Substitutions in a nanobody against UPF0102 protein KC871_01170

The target is the bacterial UPF0102 protein KC871_01170.

Target sequence: MNTTQVGRQAEQAAVQWLLQNGYQIIDQNWQTRWCEIDIITKKANVIFFVEVRYRRNDAWGDGIDSITPRKLQQMQFAAELWLTQAKWSHDASLCAMAVAGQPPVVSAFIEL

Starting nanobody, numbered sequentially along the chain: QVKLQQSGGGLVQPGGSLRLSCAASESISTSSLSGWYRQAPGNQRELVATILSSGEAFYADSVKGRFTISRDNAKNTVYLQMNNLEPGDTAVYYCNLRRLFVDMRFKAYWGQGTQVTVSS

Predicted structure:
């Protein structure tokens, strides 16, 4: 299974988990020339910006633990840009979702 | 929580200028997305301008070139400079702050509203 196929499967698992847990999917793979967001989802009038992190080794959780301060800044910028363009004036949150194994399974959903 | 205190509105003739201020009770520097919204009677509240935590500004098409949003981090204040005002700019103006906290949540705060009236 190549990297592109694994990435799509991991994102699909993330979306299914979010739907099963009461989230509404607003957008996936939102991109501009400066930034990107993997999943944008909504629950209880709050927007959640989700970074999906996949690892083959489902025994390890270091994908989420490896989000650097620079990555957080990039996520903050992307979130603020989306909030502006969508004219969303309520609360929002930056999140990460750890997906691991074959088949891909969500192992953690963490507000960052 | 963060409190937002607005000032600066009023009555002005078409073509005139006003500057709105929105002072925050806490620091608004690198953790804040700030904006101005307006609501005329019978209408939905609409976005006028935002300034990202990076300092980049965005404007509604209806005000582009006439309004300028800015931020003074030392005074914890966001401004909206409104030039060449038109009767269609008449509305209650609200400042909005989305502050990113350490738990990575953007919490929304609103000012009390300031009336701007443009009439001949």
């Amino acid at each position: 299974m190549n990297t592109t196929q694994v990435g799509r499967q991991a994102e699909q698992a993330a979306v299914q988990w979010l739907l099963q847990n009461g989230y509404q999917i607003i957008d996936q793979n939102w991109q501009t020339r400066w930034c990107e967001i993997d999943i944008i989802t909504k629950k209880a009038n709050v927007i959640f910006f989700v970074e999906v992190r996949y690892r083959r080794n489902d025994a390890w959780g270091d994908g989420i633990d490896s989000i650097t301060p620079r990555k957080l800044q990039q996520m903050q910028f992307a979130a603020e840009l989306w909030l502006t363009q969508a004219k969303w004036s309520h609360d929002a949150s930056l999140c990460a979702m750890a997906v691991a194994g074959q088949p891909p399974v969500v192992s953690a959903f963490i507000e960052l | 929580q963060v409190k937002l205190q607005q000032s600066g509105g009023g009555l002005v003739q078409p073509g005139g200028s006003l500057r709105l201020s929105c002072a925050a009770s806490e620091s608004i520097s690198t953790s804040s997305l700030s904006g101005w919204y307006r609501q005329a009677p019978g209408n939905q509240r609409e976005l006028v301008a935002t300034i990202l935590s990076s300092g980049e500004a965005f404007y509604a098409d209806s005000v582009k070139g006439r309004f300028t949003i800015s931020r003074d981090n030392a005074k914890n204040t966001v401004y909206l400079q409104m030039n060449n005002l038109e009767p269609g700019d008449t509305a209650v103006y609200y400042c909005n702050l989305r502050r990113l906290f350490v738990d990575m949540r953007f919490k929304a705060y609103w000012g009390q509203g300031t009336q701007v009236t443009v009439s001949s």

All structures and outcomes here are predictions from a structural model, and none has been verified by measurement.

Trial 1. Problem: Leu52, in the binder's CDR2, rests against the target's Phe77 and Glu80. Is predicted binding better after L52R, or not? Solution: Not. It's worse, and the model cannot place the variant on the target with confidence. Arginine could in principle pair with Glu80, but leucine's compact nonpolar surface probably suits Phe77 better. The starting design stands.

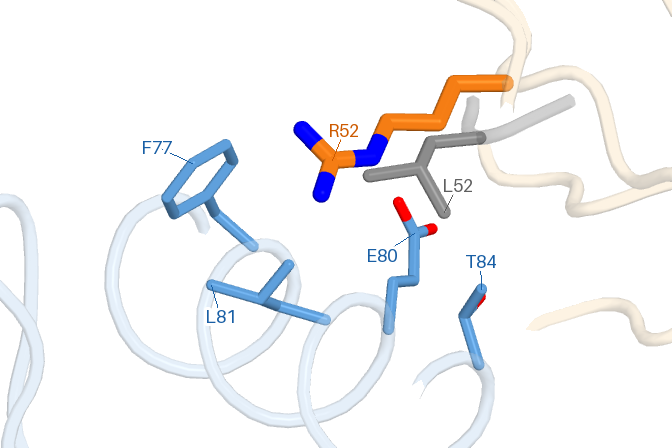
L52R, with the old side chain in gray, the new one in orange, and target residues Phe77, Glu80, Leu81 and Thr84 in blue. In every panel, a dashed line is a polar contact in that particular model; only those that persist from model to model count as bonds in the text.

Trial 2. Problem: The binder's Phe106, in CDR3, lies against target Ala79, Glu80, Leu83, Ala92 and Leu94, and forms a backbone-to-backbone hydrogen bond with Ala92. Is predicted binding preserved in the F106R variant? Solution: Yes, essentially preserved. Arg106 keeps the backbone bond but trades the ring's packing for contact with target Ser93 and a salt bridge to Glu111. Nearby, binder Leu100 moves from Gln76 onto Leu83 and Ala92, Arg98 bonds to the His90 backbone, and Met104 loses Leu94. Gains and losses seem to cancel, and Phe106 stays.

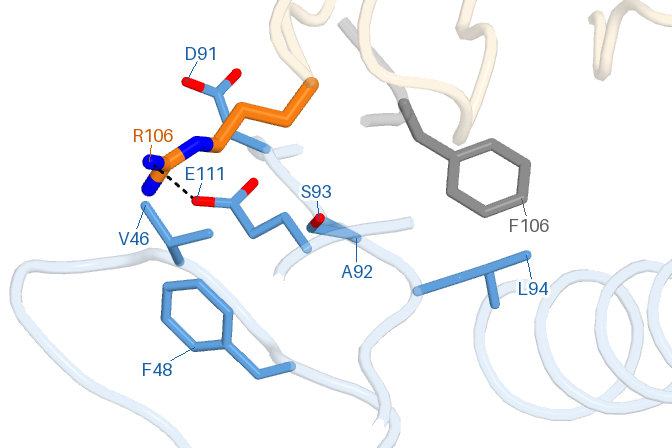
F106R, with target residues including Ala92, Ser93, Leu94 and Glu111.

Trial 3. Problem: The ring of binder Phe106 spans a largely nonpolar patch, from Ala79 and Leu83 on a target helix to Ala92 and Leu94 on a strand. What's the predicted verdict on F106V? Solution: Unfavourable, with much weaker modelled binding and no reliable placement of the binder. Valine is probably too short either to fill the patch or to reach another partner, as arginine does. It is not kept.

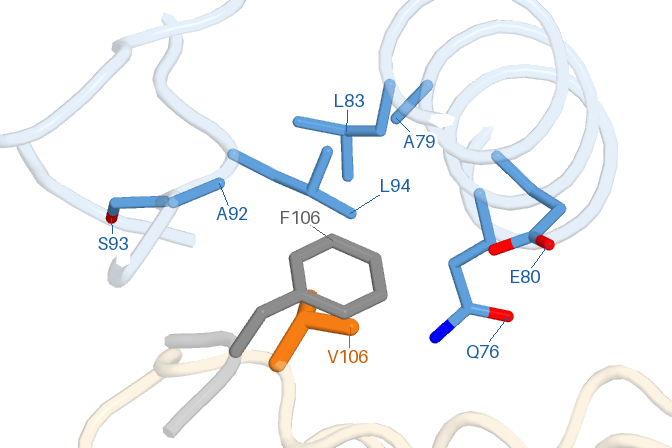
F106V, with target residues including Ala79, Glu80, Leu83, Ala92 and Leu94.

Trial 4. Problem: Leu33, in the binder's CDR1, sits against target Glu80 and Leu83. What's the predicted effect of L33R on binding? Solution: Negative, and strongly so. No dependable structure of the complex emerges. Despite the nearby acid, a long charged side chain probably fits poorly where leucine meets Leu83. Leu33 stays.

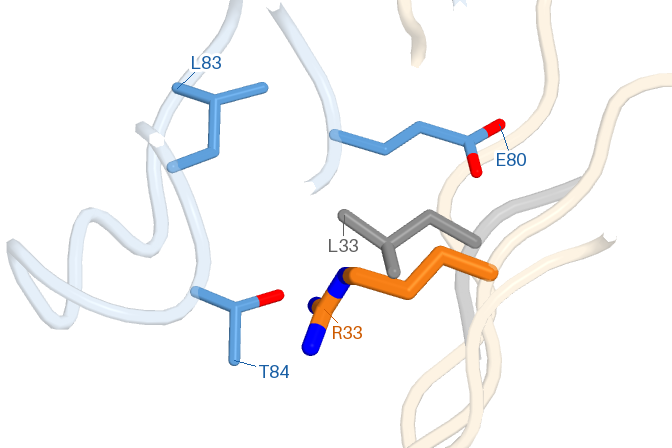
L33R, with target Glu80, Leu83 and Thr84.

Trial 5. Problem: Binder Phe106 touches target Glu80, among its nonpolar neighbours, but its ring has no polar group to offer the carboxylate. Is predicted binding better after F106Y, or not? Solution: Better, yes, by a large margin. Tyr106 hydrogen-bonds to Glu80 and still packs against Glu80, Ala92 and Leu94, although the Ala79 and Leu83 contacts drop away. The backbone bond to Ala92 holds, and binder Met104 gains target Leu72. The likely advantage is a hydroxyl that satisfies the acid while the ring stays on the patch. F106Y becomes the best design so far.

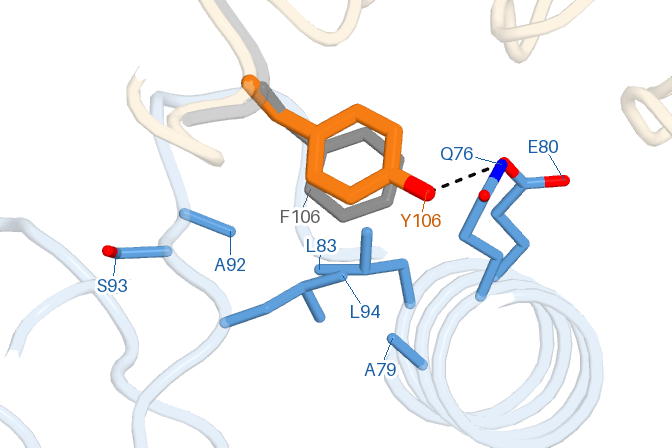
F106Y, with target residues including Glu80, Leu83, Ala92 and Leu94.

Trial 6. Problem: In the best design so far, CDR3 residue Leu100 contacts target Gln76 and Leu94. Is predicted binding preserved in the L100F variant? Solution: No, it's reduced. Phe100 touches the same residues, so the contacts do not explain the decline. The rigid ring may simply fit less comfortably. Leu100 stays.

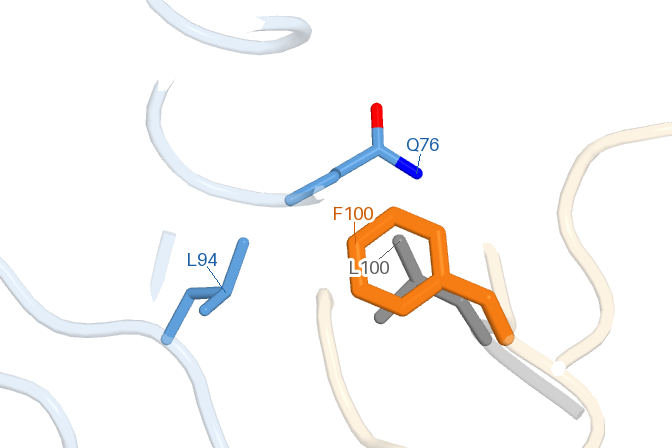
L100F, with target Gln76 and Leu94.

Trial 7. Problem: Met104, in the binder's CDR3, nestles against target Leu72, Leu94 and Leu112, and its backbone hydrogen-bonds to that of Leu94. What's the predicted verdict on M104A? Solution: Unfavourable, with far weaker modelled binding. Ala104 retains the backbone bond and still touches Leu94 and Leu112, but it cannot reach Leu72. This leucine cluster seems to need a long nonpolar side chain to fill it. Met104 stays.

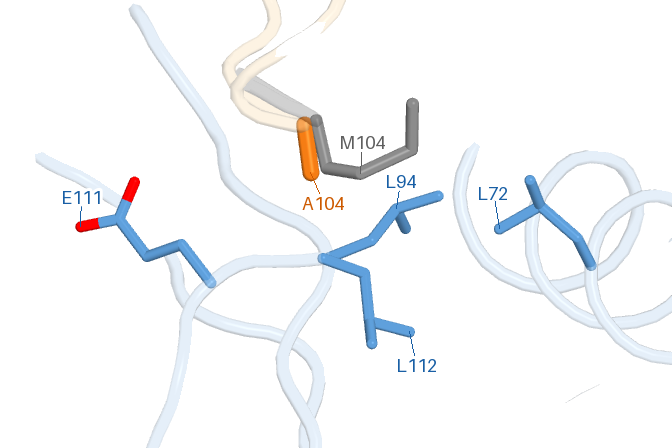
M104A, with target Leu72, Leu94, Glu111 and Leu112.

Trial 8. Problem: The binder's Phe58, in CDR2, covers Leu81 and Thr84 on the target helix. What's the predicted effect of F58V on binding? Solution: Negative. Val58 touches Thr84 but not Leu81, and the hydrogen bond from binder Thr50 to Thr84 disappears. The larger ring probably both covers Leu81 and steadies this part of the interface, and it is retained.

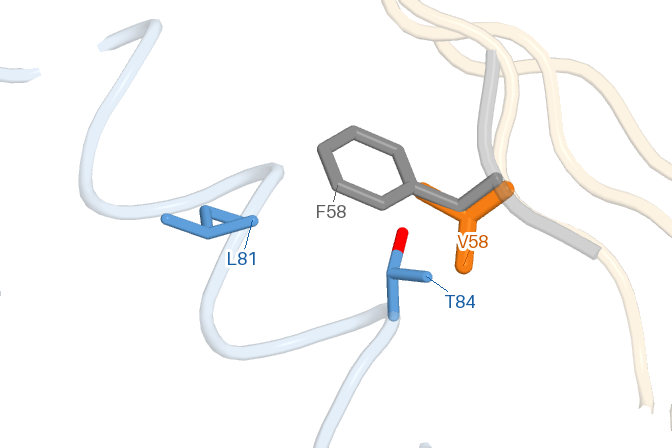
F58V, with target Leu81 and Thr84.

Trial 9. Problem: Binder Leu100 presents a nonpolar surface to target Gln76 and Leu94. Is predicted binding better after L100E, or not? Solution: Not. It's much worse. Glu100 makes no lasting contact with the target. Binder Met104 loses Leu72 and both its packing and its backbone bond with Leu94, bonding to Ser93 instead, while binder Phe101 moves onto Leu94. A carboxylate is probably costly to bury here, and the loop appears to rearrange in response. Leu100 stays.

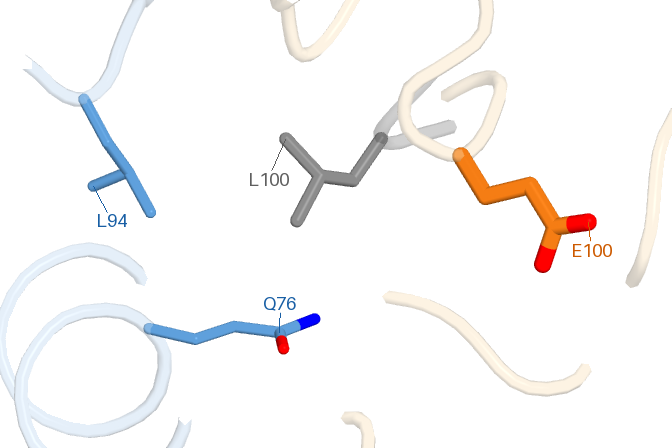
L100E, with target Gln76 and Leu94.

Trial 10. Problem: Asp103, in the binder's CDR3, only grazes target Glu111 and Leu112. Is predicted binding preserved in the D103F variant? Solution: No, it's greatly reduced. Phe103 merely brushes those residues, along with Ser93 and Leu94. Binder Met104 exchanges Leu72 for Gln76, and Thr50 loses its hydrogen bond to Thr84. Aspartate often stabilizes turns, so it may matter here by shaping the loop that positions Met104. Asp103 stays.

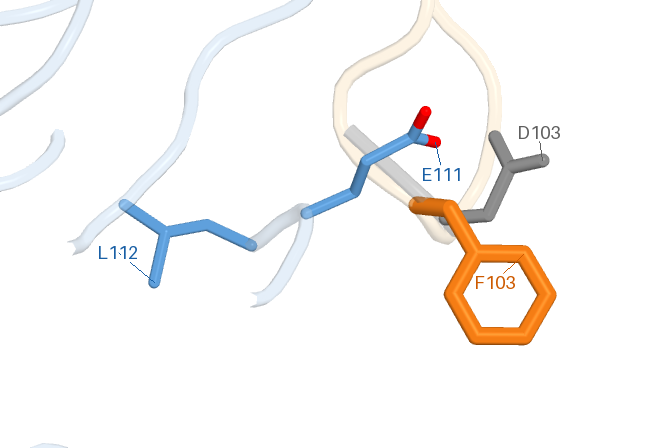
D103F, with target Glu111 and Leu112.

Trial 11. Problem: The binder's Arg98, in CDR3, hydrogen-bonds to the backbone of target Trp88 and leans on Ser89. What's the predicted verdict on R98W? Solution: Favourable: modelled binding improves. Trp98 keeps Ser89, adds packing against Leu83 and bonds to the His90 backbone instead. In the binder's framework, Tyr37 gives up Ser89 and bonds to the Thr84 backbone, Arg45 bonds to Ser89, and Leu47 leaves Lys87. Binder Phe58 trades Thr84 for target Trp34. The indole probably helps by combining a broad nonpolar face with a hydrogen-bond donor, though the wider reseating may contribute. R98W/F106Y is now the best design so far.

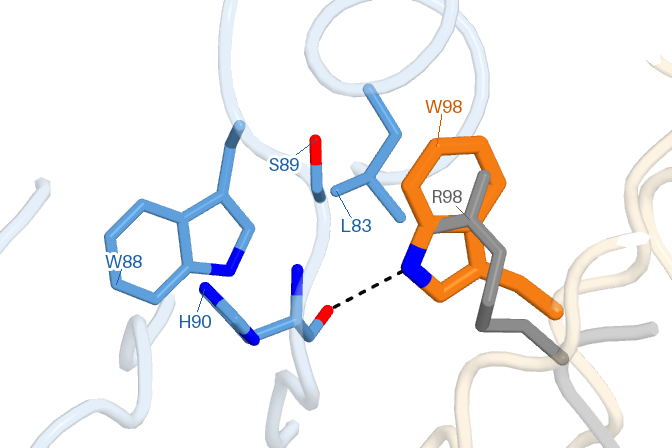
R98W, with target Leu83, Trp88, Ser89 and His90.

Trial 12. Problem: Ser54, in the binder's CDR2, has only glancing contact with target Phe77. What's the predicted effect of S54T on binding? Solution: Neutral. Thr54 is just as peripheral, and its extra methyl group apparently finds little to press against. Ser54 stays.

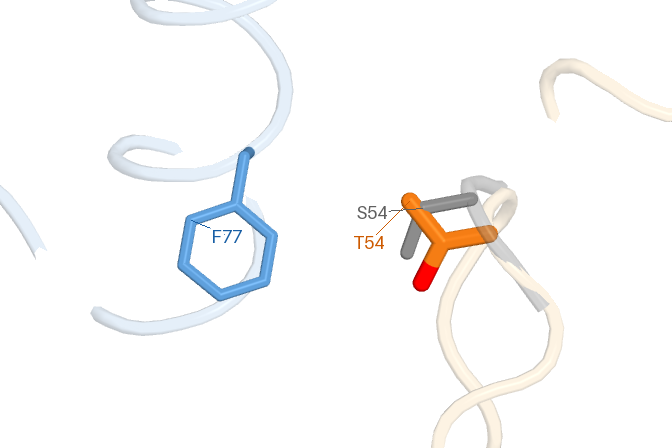
S54T, with target Phe77.

Trial 13. Problem: Ala108, in the binder's CDR3, tucks against target His90, and its backbone hydrogen-bonds to Asp91. Is predicted binding better after A108E, or not? Solution: Not. It's far worse. Glu108 loses both contacts and only skims Trp88 and Ser89. Hydrogen bonds from binder Tyr37 and Thr50 to Thr84, and from Arg45 to Ser89, vanish too. A larger, polar side chain probably disrupts a snug fit, and repulsion from Asp91 may add to the cost. Ala108 stays.

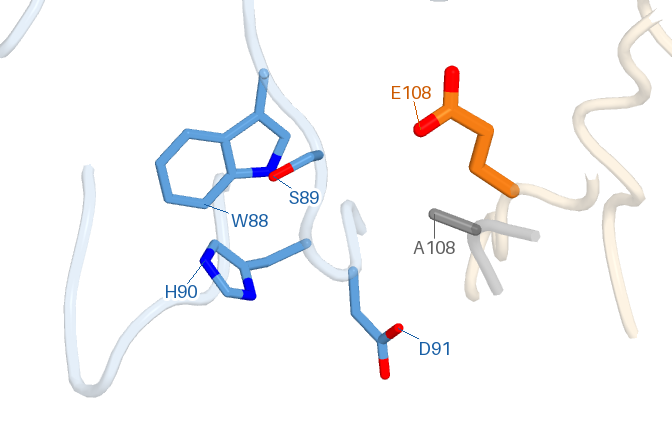
A108E, with target Trp88, Ser89, His90 and Asp91.

Trial 14. Problem: Glu56, in the binder's CDR2, lies just within reach of target Phe77. Is predicted binding preserved in the E56L variant? Solution: Yes, essentially preserved. Leu56 does settle against Phe77, but with no clear benefit, perhaps because a contact at the rim buries little surface. Glu56 stays.

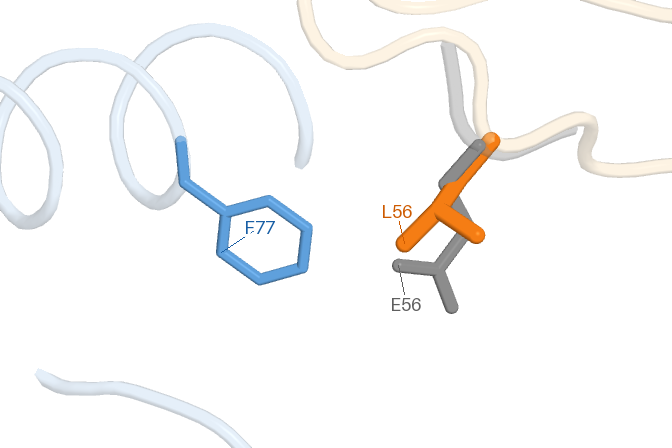
E56L, with target Phe77.

Trial 15. Problem: With Trp98 in place, binder Leu100 packs only against target Gln76. What's the predicted verdict on L100F in this setting? Solution: Unfavourable, with weaker modelled binding. Phe100 reaches Leu94 as well as Gln76, but the salt bridge between binder Arg105 and target Glu111 is lost. Since phenylalanine also falls short in trial 6 without that loss, an awkward fit for the ring is the likelier common cause. Leu100 stays.

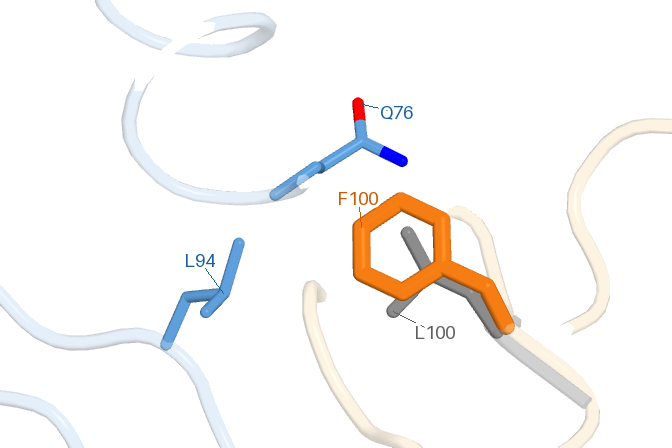
L100F in the design carrying Trp98, with target Gln76 and Leu94.

Trial 16. Problem: The methyl group of binder Ala108 meets target His90, beside the backbone bond to Asp91. What's the predicted effect of A108S on binding? Solution: Negative. Ser108 loses both contacts and only brushes Ser89. Binder Trp98 now packs against Trp88 and His90, and Arg105 forms a salt bridge with Asp91, but the hydrogen bonds from Arg45 to Ser89, Thr50 to Thr84 and Trp98 to His90 are gone. Serine is small and uncharged, so polarity itself seems unwelcome here, with glutamate's bulk and charge making matters worse. Ala108 stays.

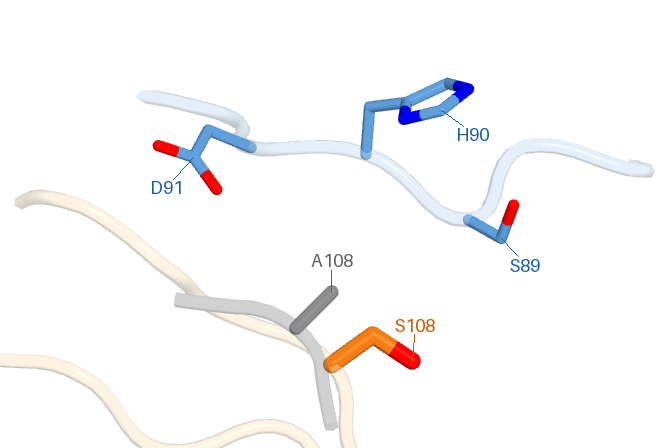
A108S, with target Ser89, His90 and Asp91.

The best design overall is R98W/F106Y, which has a confidently modelled interface and is predicted to bind far better than the starting nanobody.

Final sequence: QVKLQQSGGGLVQPGGSLRLSCAASESISTSSLSGWYRQAPGNQRELVATILSSGEAFYADSVKGRFTISRDNAKNTVYLQMNNLEPGDTAVYYCNLWRLFVDMRYKAYWGQGTQVTVSS

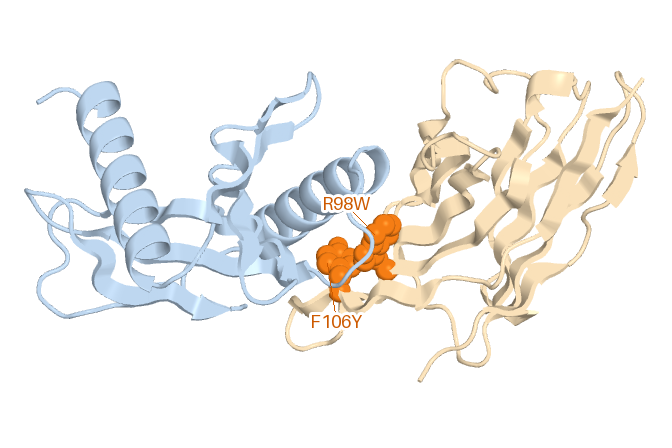
The final complex, with the target in pale blue, the binder in pale orange, and the substituted side chains Trp98 and Tyr106 as orange spheres.

The predictions favor a binder that covers the target's helix from Gln76 to Thr84, follows the loop after it, and makes backbone hydrogen bonds with Ala92 and Leu94. The strongest gain comes from tyrosine at binder position 106, which packs against the strand and hydrogen-bonds to Glu80. Tryptophan at 98 similarly combines packing on Leu83 with a bond to the His90 backbone. Around these, the model prefers leucine at 33, 52 and 100, a long nonpolar side chain such as methionine at 104 for the leucine cluster, a ring at 58 over Leu81, and a small nonpolar alanine at 108 against His90. Asp103 is best retained despite its slight contact, while the substitutions tried at 54 and 56 change little.

The predictions count against arginine at 33 or 52 even with Glu80 close by, short side chains at 58, 104 or 106, phenylalanine at 100 or 103, an acid at 100, and polar side chains at 108.